The target is a 2Fe-2S ferredoxin-type domain-containing protein from Bacillaceae, and the binder is a nanobody.

Target sequence: MAHVIFIGENDRTYTIHIKEGHTILRAARQGHVPLRHKCGGRASCTTCKVNIADQSQISEPNHKEHYKLGDANISSGMRLSCQTKVYGHVTAHIPQDPYRARINALLKQQQEDH

Starting nanobody: QVQLVESGGGLVQAGGSLRLSCAASGRTSSISSMAWFRQAPGKEREFVAAVYSNGVIYYADSVKGRFTISRDNAKNTVFLQMNSLKPEDTAVYYCAALVFYRSGRGYRARSYWGQGTQVTVSS

Structure prediction before any mutation:
């Protein structure tokens, strides 16, 4: 049995148990974790990105991940959740939505100026 | 091959501070990210903080605002500044390094771990 701990925005932590060999995206869908996946897991987009610091219990980056993410993102620990299979305990960090990140940064700057 | 050595643990009173260090040696040019995990007695190892090679940093919610991870690129060293320590922070703290190798046209990933350093916070 494998499990995925998701750490998302707003201090939300999700712990999802799944069968070994299933993807991180499948875990997120099973647990209703808010993780974007515009292409439905076909690896035709990059919206299902996650950062993973300990990759010892997951599948190696595959060809689709290399093509879509590029060397820099892969080597920085980024994975496509739809392509990443889980075989043990893994912690996956859900990146902040770029649009929401910009809004939050503007609000924080406004607060600090006052 | 990468070796990691943690240091800076010890006994401290609640509210106090400690600074952990993790020095990497060996084939350090292939390290993509460094992270801290911790394990308290009877509990599973849990994530504490990570710094990725693209500069992105993540913290566990339980330590956010109190702990700061930083990296000295010149010395392949990562630090964990721990402030406002609580008895709940008592654990063995482990440094981890994520290393990627090119194999043909793909990548292979490997995680390396240090031996751990004990942090004990008394009330």
């Amino acid at each position: 049995m494998a499990h995925v701990i998701f750490i998302g925005e707003n201090d939300r932590t999700y712990t999802i148990h799944i069968k070994e060999g299933h993807t991180i995206l499948r875990a997120a869908r099973q647990g209703h974790v808010p993780l974007r996946h515009k292409c439905g897991g076909r690896a035709s987009c990059t919206t299902c990105k996650v950062n993973i610091a300990d990759q010892s219990q997951i599948s190696e980056p595959n060809h689709k991940e290399h093509y879509k993410l590029g060397d820099a993102n892969i080597s920085s620990g980024m994975r496509l959740s739809c392509q990443t299979k889980v075989y043990g305990h893994v912690t996956a960090h859900i990146p902040q939505d770029p649009y929401r990140a910009r809004i939050n940064a503007l609000l924080k700057q406004q607060q600090e100026d006052h | 091959q990468v070796q990691l050595v943690e240091s800076g643990g010890g006994l401290v009173q609640a509210g106090g501070s400690l600074r952990l260090s993790c020095a990497a040696s060996g084939r350090t040019s292939s390290i993509s990210s460094m992270a801290w995990f911790r394990q308290a007695p009877g509990k599973e190892r849990e994530f504490v903080a990570a710094v990725y090679s693209n500069g992105v940093i993540y913290y566990a919610d339980s330590v956010k605002g109190r702990f700061t991870i930083s990296r000295d690129n010149a010395k392949n060293t990562v630090f964990l500044q721990m402030n406002s320590l609580k008895p709940e922070d008592t654990a063995v703290y482990y440094c981890a390094a994520l290393v990627f190798y090119r194999s043909g046209r793909g990548y292979r990933a490997r995680s390396y771990w240090g031996q751990g350093t004990q942090v004990t916070v008394s009330s």

The site spans the target's strand residues Asn51, His89, Thr91 and His93, the loop from Ile52 to Pro61, and helical residues including His66, Asp71, Ile74 and Ser75. Numbering is sequential along each chain, with no antibody scheme. All structures and outcomes here are computed by a prediction model, and real binding may differ.

Round 1 changes the nanobody's Ser33 to Asp in CDR1 and Phe100 to Leu in CDR3, for a large predicted loss. Ser33 only grazes the target's Ala53, while Phe100 rests against its Ile74 and Ser75. The variant cannot be placed reliably, leaving the cause open, and the starting design remains the running best.

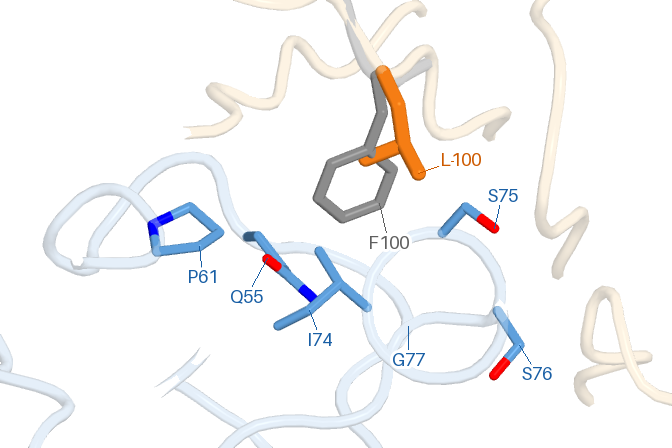
Phe100 to Leu, overlaid on the earlier pose near the target's Ile74 and Ser75, with the old side chain gray, the new one orange and target residues blue. The close-ups each come from a single predicted structure, whose polar contacts are dashed; the text goes by what most predictions agree on, which may be fewer bonds.

Round 2 takes Tyr52 to Phe and Tyr58 to Phe in CDR2, leaving predicted binding about level. Hydrogen bonds to the target's Asn51, His93 and the backbone of Ile52 and Ala53 vanish, but both rings keep their packing. The hydroxyls appear dispensable, though the tyrosines are retained.

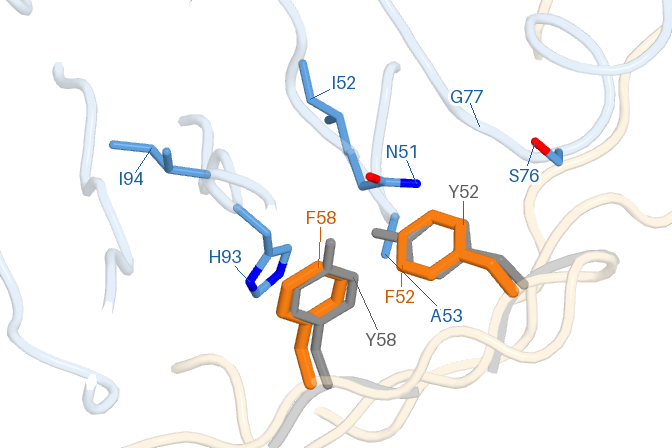
Tyr52 to Phe and Tyr58 to Phe beside the target's Asn51, Ile52, Ala53 and His93.

In round 3, Ala35 to Leu in CDR1 with Tyr107 to Ile in CDR3 is far inferior by the score. No dependable pose emerges. Leucine may crowd the target's Ala53, and isoleucine can reproduce neither the tyrosine's ring contact with target His66 nor its hydrogen bond to Asp71.

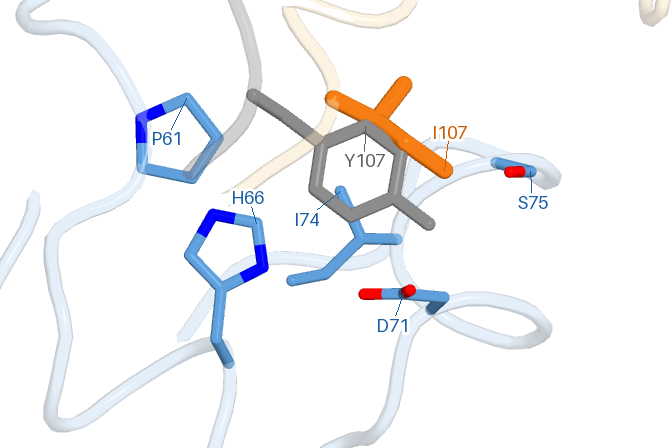
Tyr107 to Ile near the target's His66 and Asp71.

Round 4 pairs Tyr52 to Gly with Arg108 to His and is predicted to impair binding severely. The complex becomes uncertain. CDR3's Arg108 only brushes the target's Glu60, so the likelier cause is stripping away the ring that covers target residues Asn51 to Ala53.

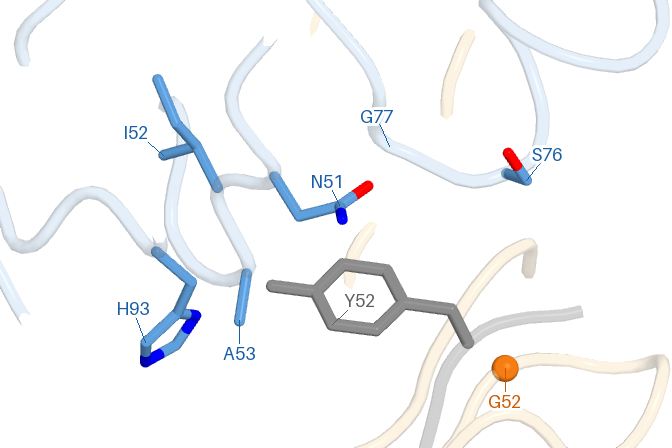
Tyr52 to Gly, overlaid on the earlier pose by the target's Asn51, Ile52 and Ala53.

Arg108 to Glu and Ser111 to Asn, both in CDR3, give a predicted gain in round 5. Serine hydrogen-bonds to the target's Asp54 and the Gln55 backbone; asparagine lies against Asp54 and bonds to the backbone of both Ala53 and Gln55. Glu108 stays marginal, so the amide's fit to this loop is the more plausible benefit. Both replacements enter the running best.

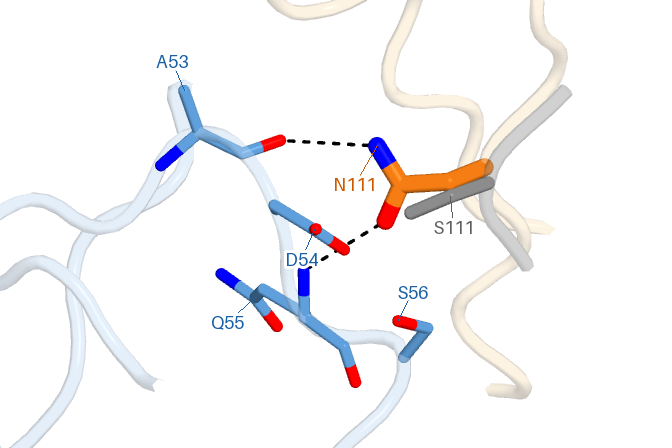
Ser111 to Asn along the target's Ala53, Asp54 and Gln55.

Round 6 makes one replacement, Ala50 to Leu in CDR2, and the predicted loss is large. Alanine sits just within reach of the target's Ala53 and His93, and with leucine no convincing complex forms. Slight contact here probably reflects a tight gap with little room to fill.

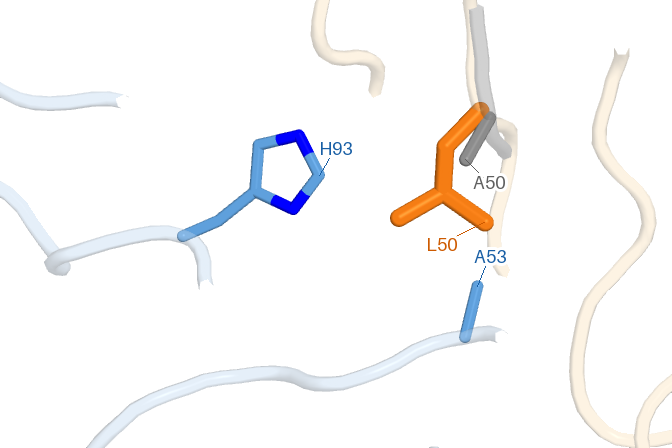
Ala50 to Leu by the target's Ala53 and His93.

With Glu108 to Asn and Asn111 to Arg, round 7 is far inferior by the score. The binding mode is unresolved. Since Glu108 hardly meets the target, suspicion falls on the long arginine, which may not fit where Asn111 bonds to the target's backbone.

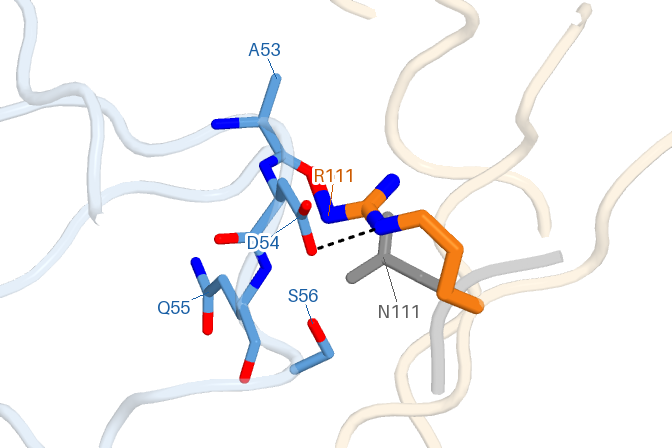
Asn111 to Arg near the target's Ala53, Asp54 and Gln55.

Round 8, Ala50 to Gln with Tyr52 to Gln, is predicted to impair binding sharply. Both glutamines hydrogen-bond to the target's Asn51, while the nanobody's Tyr58 loses its bond there. Gln52 turns to target Ser76, abandoning Ile52, Ala53 and His93. New polar bonds seem a poor substitute for ring packing, and position 50 may again be crowded.

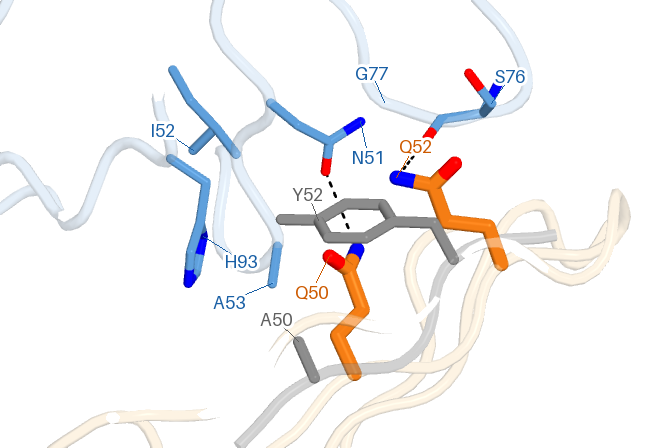
Tyr52 to Gln and Ala50 to Gln among the target's Asn51, Ala53, Ser76 and His93.

Round 9 combines Tyr58 to Pro with Leu98 to Glu in CDR3, at a heavy predicted loss. The model finds no trustworthy arrangement. Proline could distort the nanobody's strand facing target Asn51 and His93, while glutamate puts a charge where leucine meets target Gln55, close to the acidic Asp54.

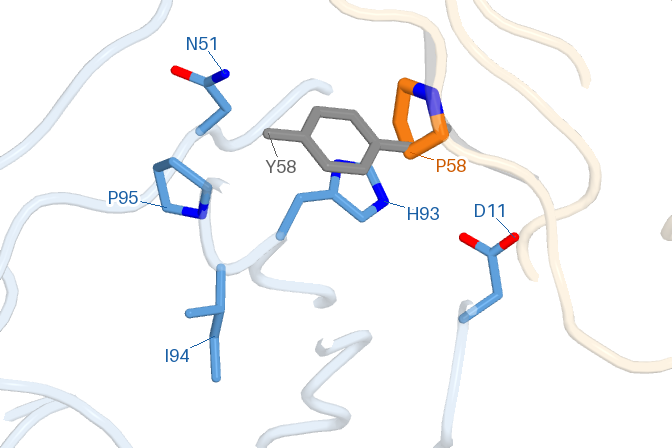
Tyr58 to Pro, overlaid on the earlier pose near the target's Asn51 and His93.

Round 10 tries Phe100 to Leu alone, which is predicted to improve binding. Leucine keeps the target's Ile74 and Ser75 but releases Gln55 and Gly77, while the nanobody's Leu98 gains contact with target Ala53 and its Ala109 with Gln55. The smaller side chain may let CDR3 settle closer, and it joins the running best. This points to Asp33 as the problem in round 1, although the background differs.

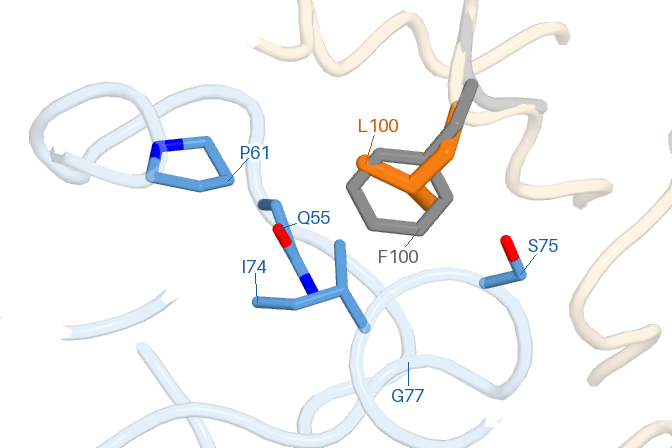
Phe100 to Leu beside the target's Gln55, Ile74, Ser75 and Gly77.

In round 11, Ser53 to Tyr in CDR2 with Leu100 to Tyr is inferior by the score. Tyr53 remains peripheral. Tyr100 adds a hydrogen bond to the target's Gln55 and touches Pro61, but the nanobody's Arg102 loses its salt bridge to target Asp71, and Leu98 leaves Ala53. A ring at 100 may push its neighbours out of place.

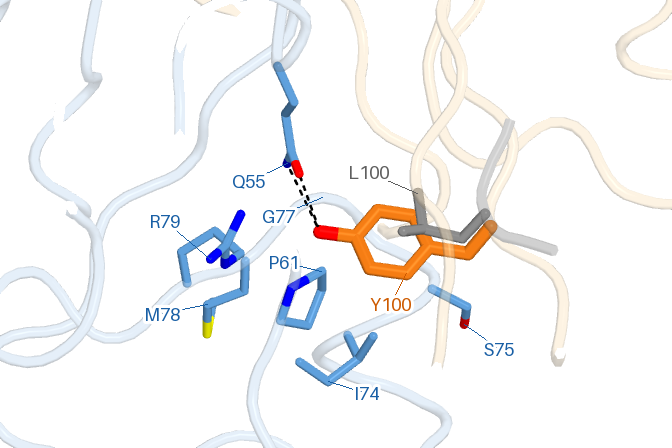
Leu100 to Tyr among the target's Gln55, Pro61, Ile74 and Ser75.

Tyr58 to Trp and Tyr107 to Asp bring a large predicted loss in round 12. Tryptophan leaves the target's Asn51 and spreads over Ile7, Gly8 and His93 to Pro95. Aspartate bonds to target His66 but gives up Ile74 and Asp71, whose charge it would tend to repel. Either replacement could be responsible.

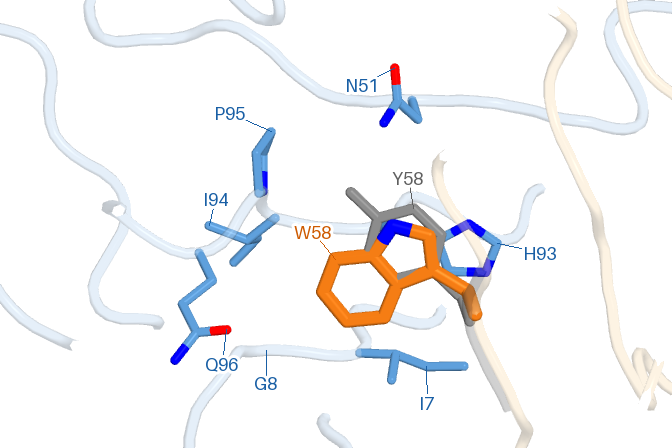
Tyr58 to Trp near the target's Ile7, Asn51, His93 and Pro95.

Round 13 changes Leu98 to Asp and Tyr107 to Leu and is predicted to impair binding greatly. No pose is credible. Aspartate would put a charge against the target's Ala53 and Gln55, and leucine lacks the tyrosine's reach across target Pro61, His66 and Ile74 to Asp71.

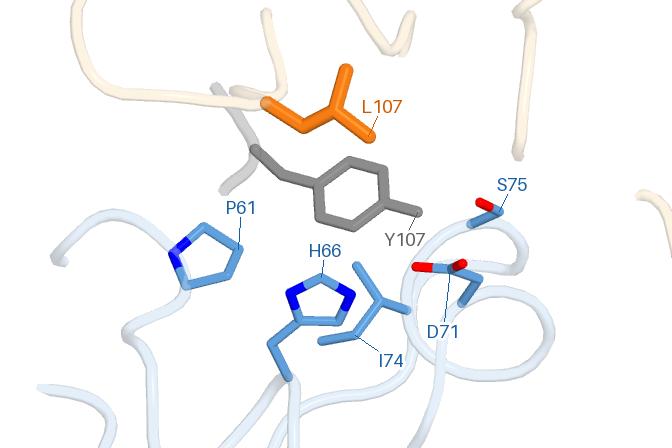
Tyr107 to Leu, overlaid on the earlier pose by the target's Pro61, His66, Asp71 and Ile74.

Round 14, Leu100 to Phe with Arg102 to Phe, is far inferior by the score. Phe100 spreads onto the target's Gln55 and Pro61, while Phe102 makes no lasting contact in place of the salt bridge to Asp71. The drop exceeds the gain of round 10, suggesting that the lost charge pair matters too.

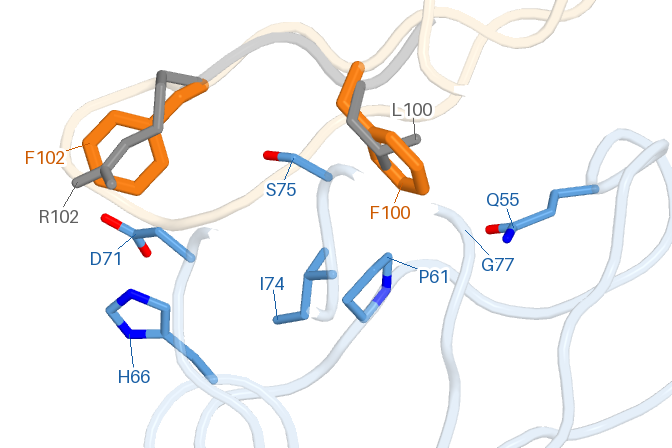
Leu100 to Phe and Arg102 to Phe near the target's Asp71, Ile74 and Ser75.

For round 15, Tyr58 to Phe with Leu98 to Ser yields a steep predicted loss. Phe58 slides from the target's Asn51 toward Pro95. Ser98 bonds to the target's Ala53 backbone but loses leucine's packing, and the nanobody's Phe37 leaves target Asp54. Because Phe58 is tolerated in round 2, the serine is the stronger suspect.

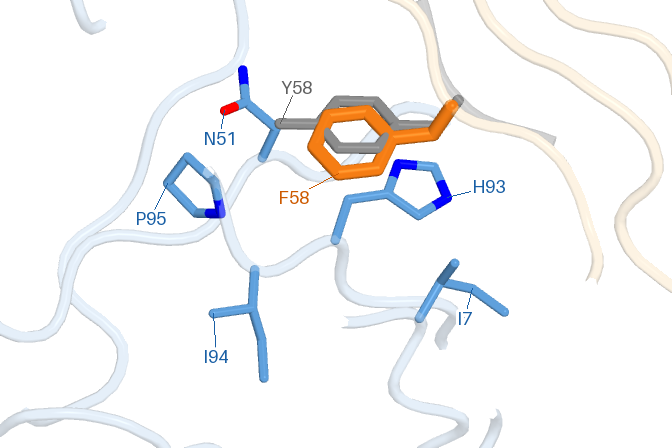
Tyr58 to Phe by the target's Asn51, His93 and Pro95.

Round 16 takes Tyr58 to Gln and Gly106 to Leu in CDR3, with no clear predicted change. Glutamine keeps only the target's His93, and Leu106 stays clear of the target. Position 58 apparently needs no ring, although new CDR3 contacts with target His66 and Asp71 may mask a cost. Neither replacement is kept.

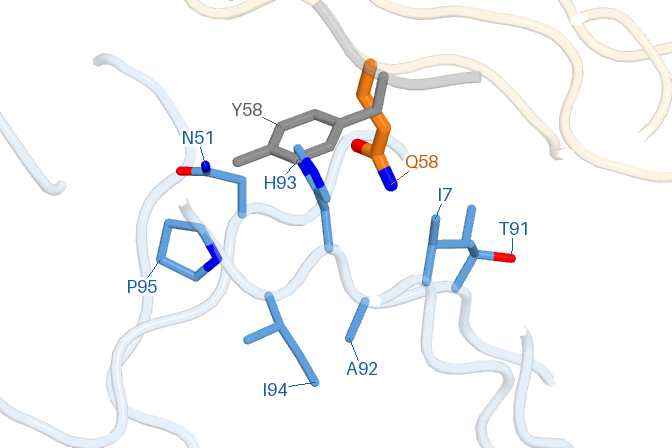
Tyr58 to Gln near the target's Asn51 and His93.

In round 17, Ser30 to Gly in CDR1 with Glu108 to Arg is superior by the score. The restored arginine now forms a salt bridge with the target's Glu60, although the nanobody's Leu100 slips off target Ile74. Opposite charges plausibly help, but the starting arginine scarcely reaches Glu60, and Gly30, which has no steady contact, could act through loop shape. Both are kept.

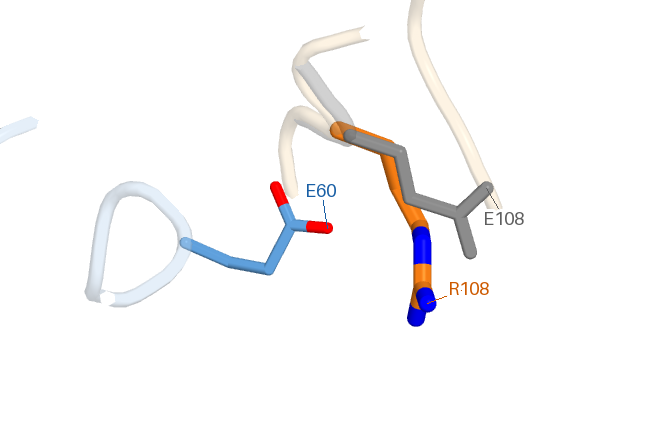
Glu108 to Arg beside the target's Glu60.

The best design overall is far superior to the start by the score and has a confidently modelled interface. Its net replacements are Ser30 to Gly, Phe100 to Leu and Ser111 to Asn.

Final nanobody: QVQLVESGGGLVQAGGSLRLSCAASGRTSGISSMAWFRQAPGKEREFVAAVYSNGVIYYADSVKGRFTISRDNAKNTVFLQMNSLKPEDTAVYYCAALVLYRSGRGYRARNYWGQGTQVTVSS

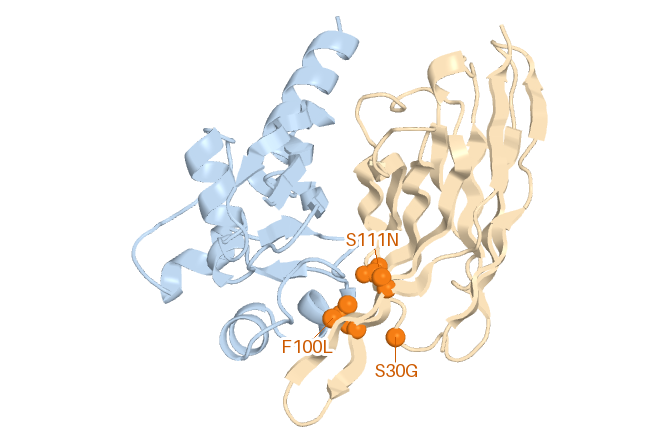
The final complex, with the target pale blue, the nanobody pale orange and side chains that differ from the start as orange spheres.

The predictions favor a binder that fits closely around the target's Asn51 to Gln55: an aromatic ring at 52, a small residue at 50, leucine at 98 and asparagine at 111. Toward the target's helical residues they favor leucine over a ring at 100, tyrosine at 107 against His66 and Asp71, and arginine at 102 for Asp71. Arginine at 108 suits target Glu60, while position 58 tolerates phenylalanine or glutamine in the pairings tried.

The untested framework contacts also carry the modelled interface: the nanobody's Phe37 and Trp113 meet target Asp54, its Phe47 covers target Ile7, Thr91 and His93, its Glu44 bonds to target His89, and its Lys64 pairs with target Asp11.

The predictions argue against bulk at 50 and, less directly because the evidence comes from paired replacements, against acid at 33, polar residues at 98, arginine at 111, and removing the ring at 52 or 107 or the charge at 102.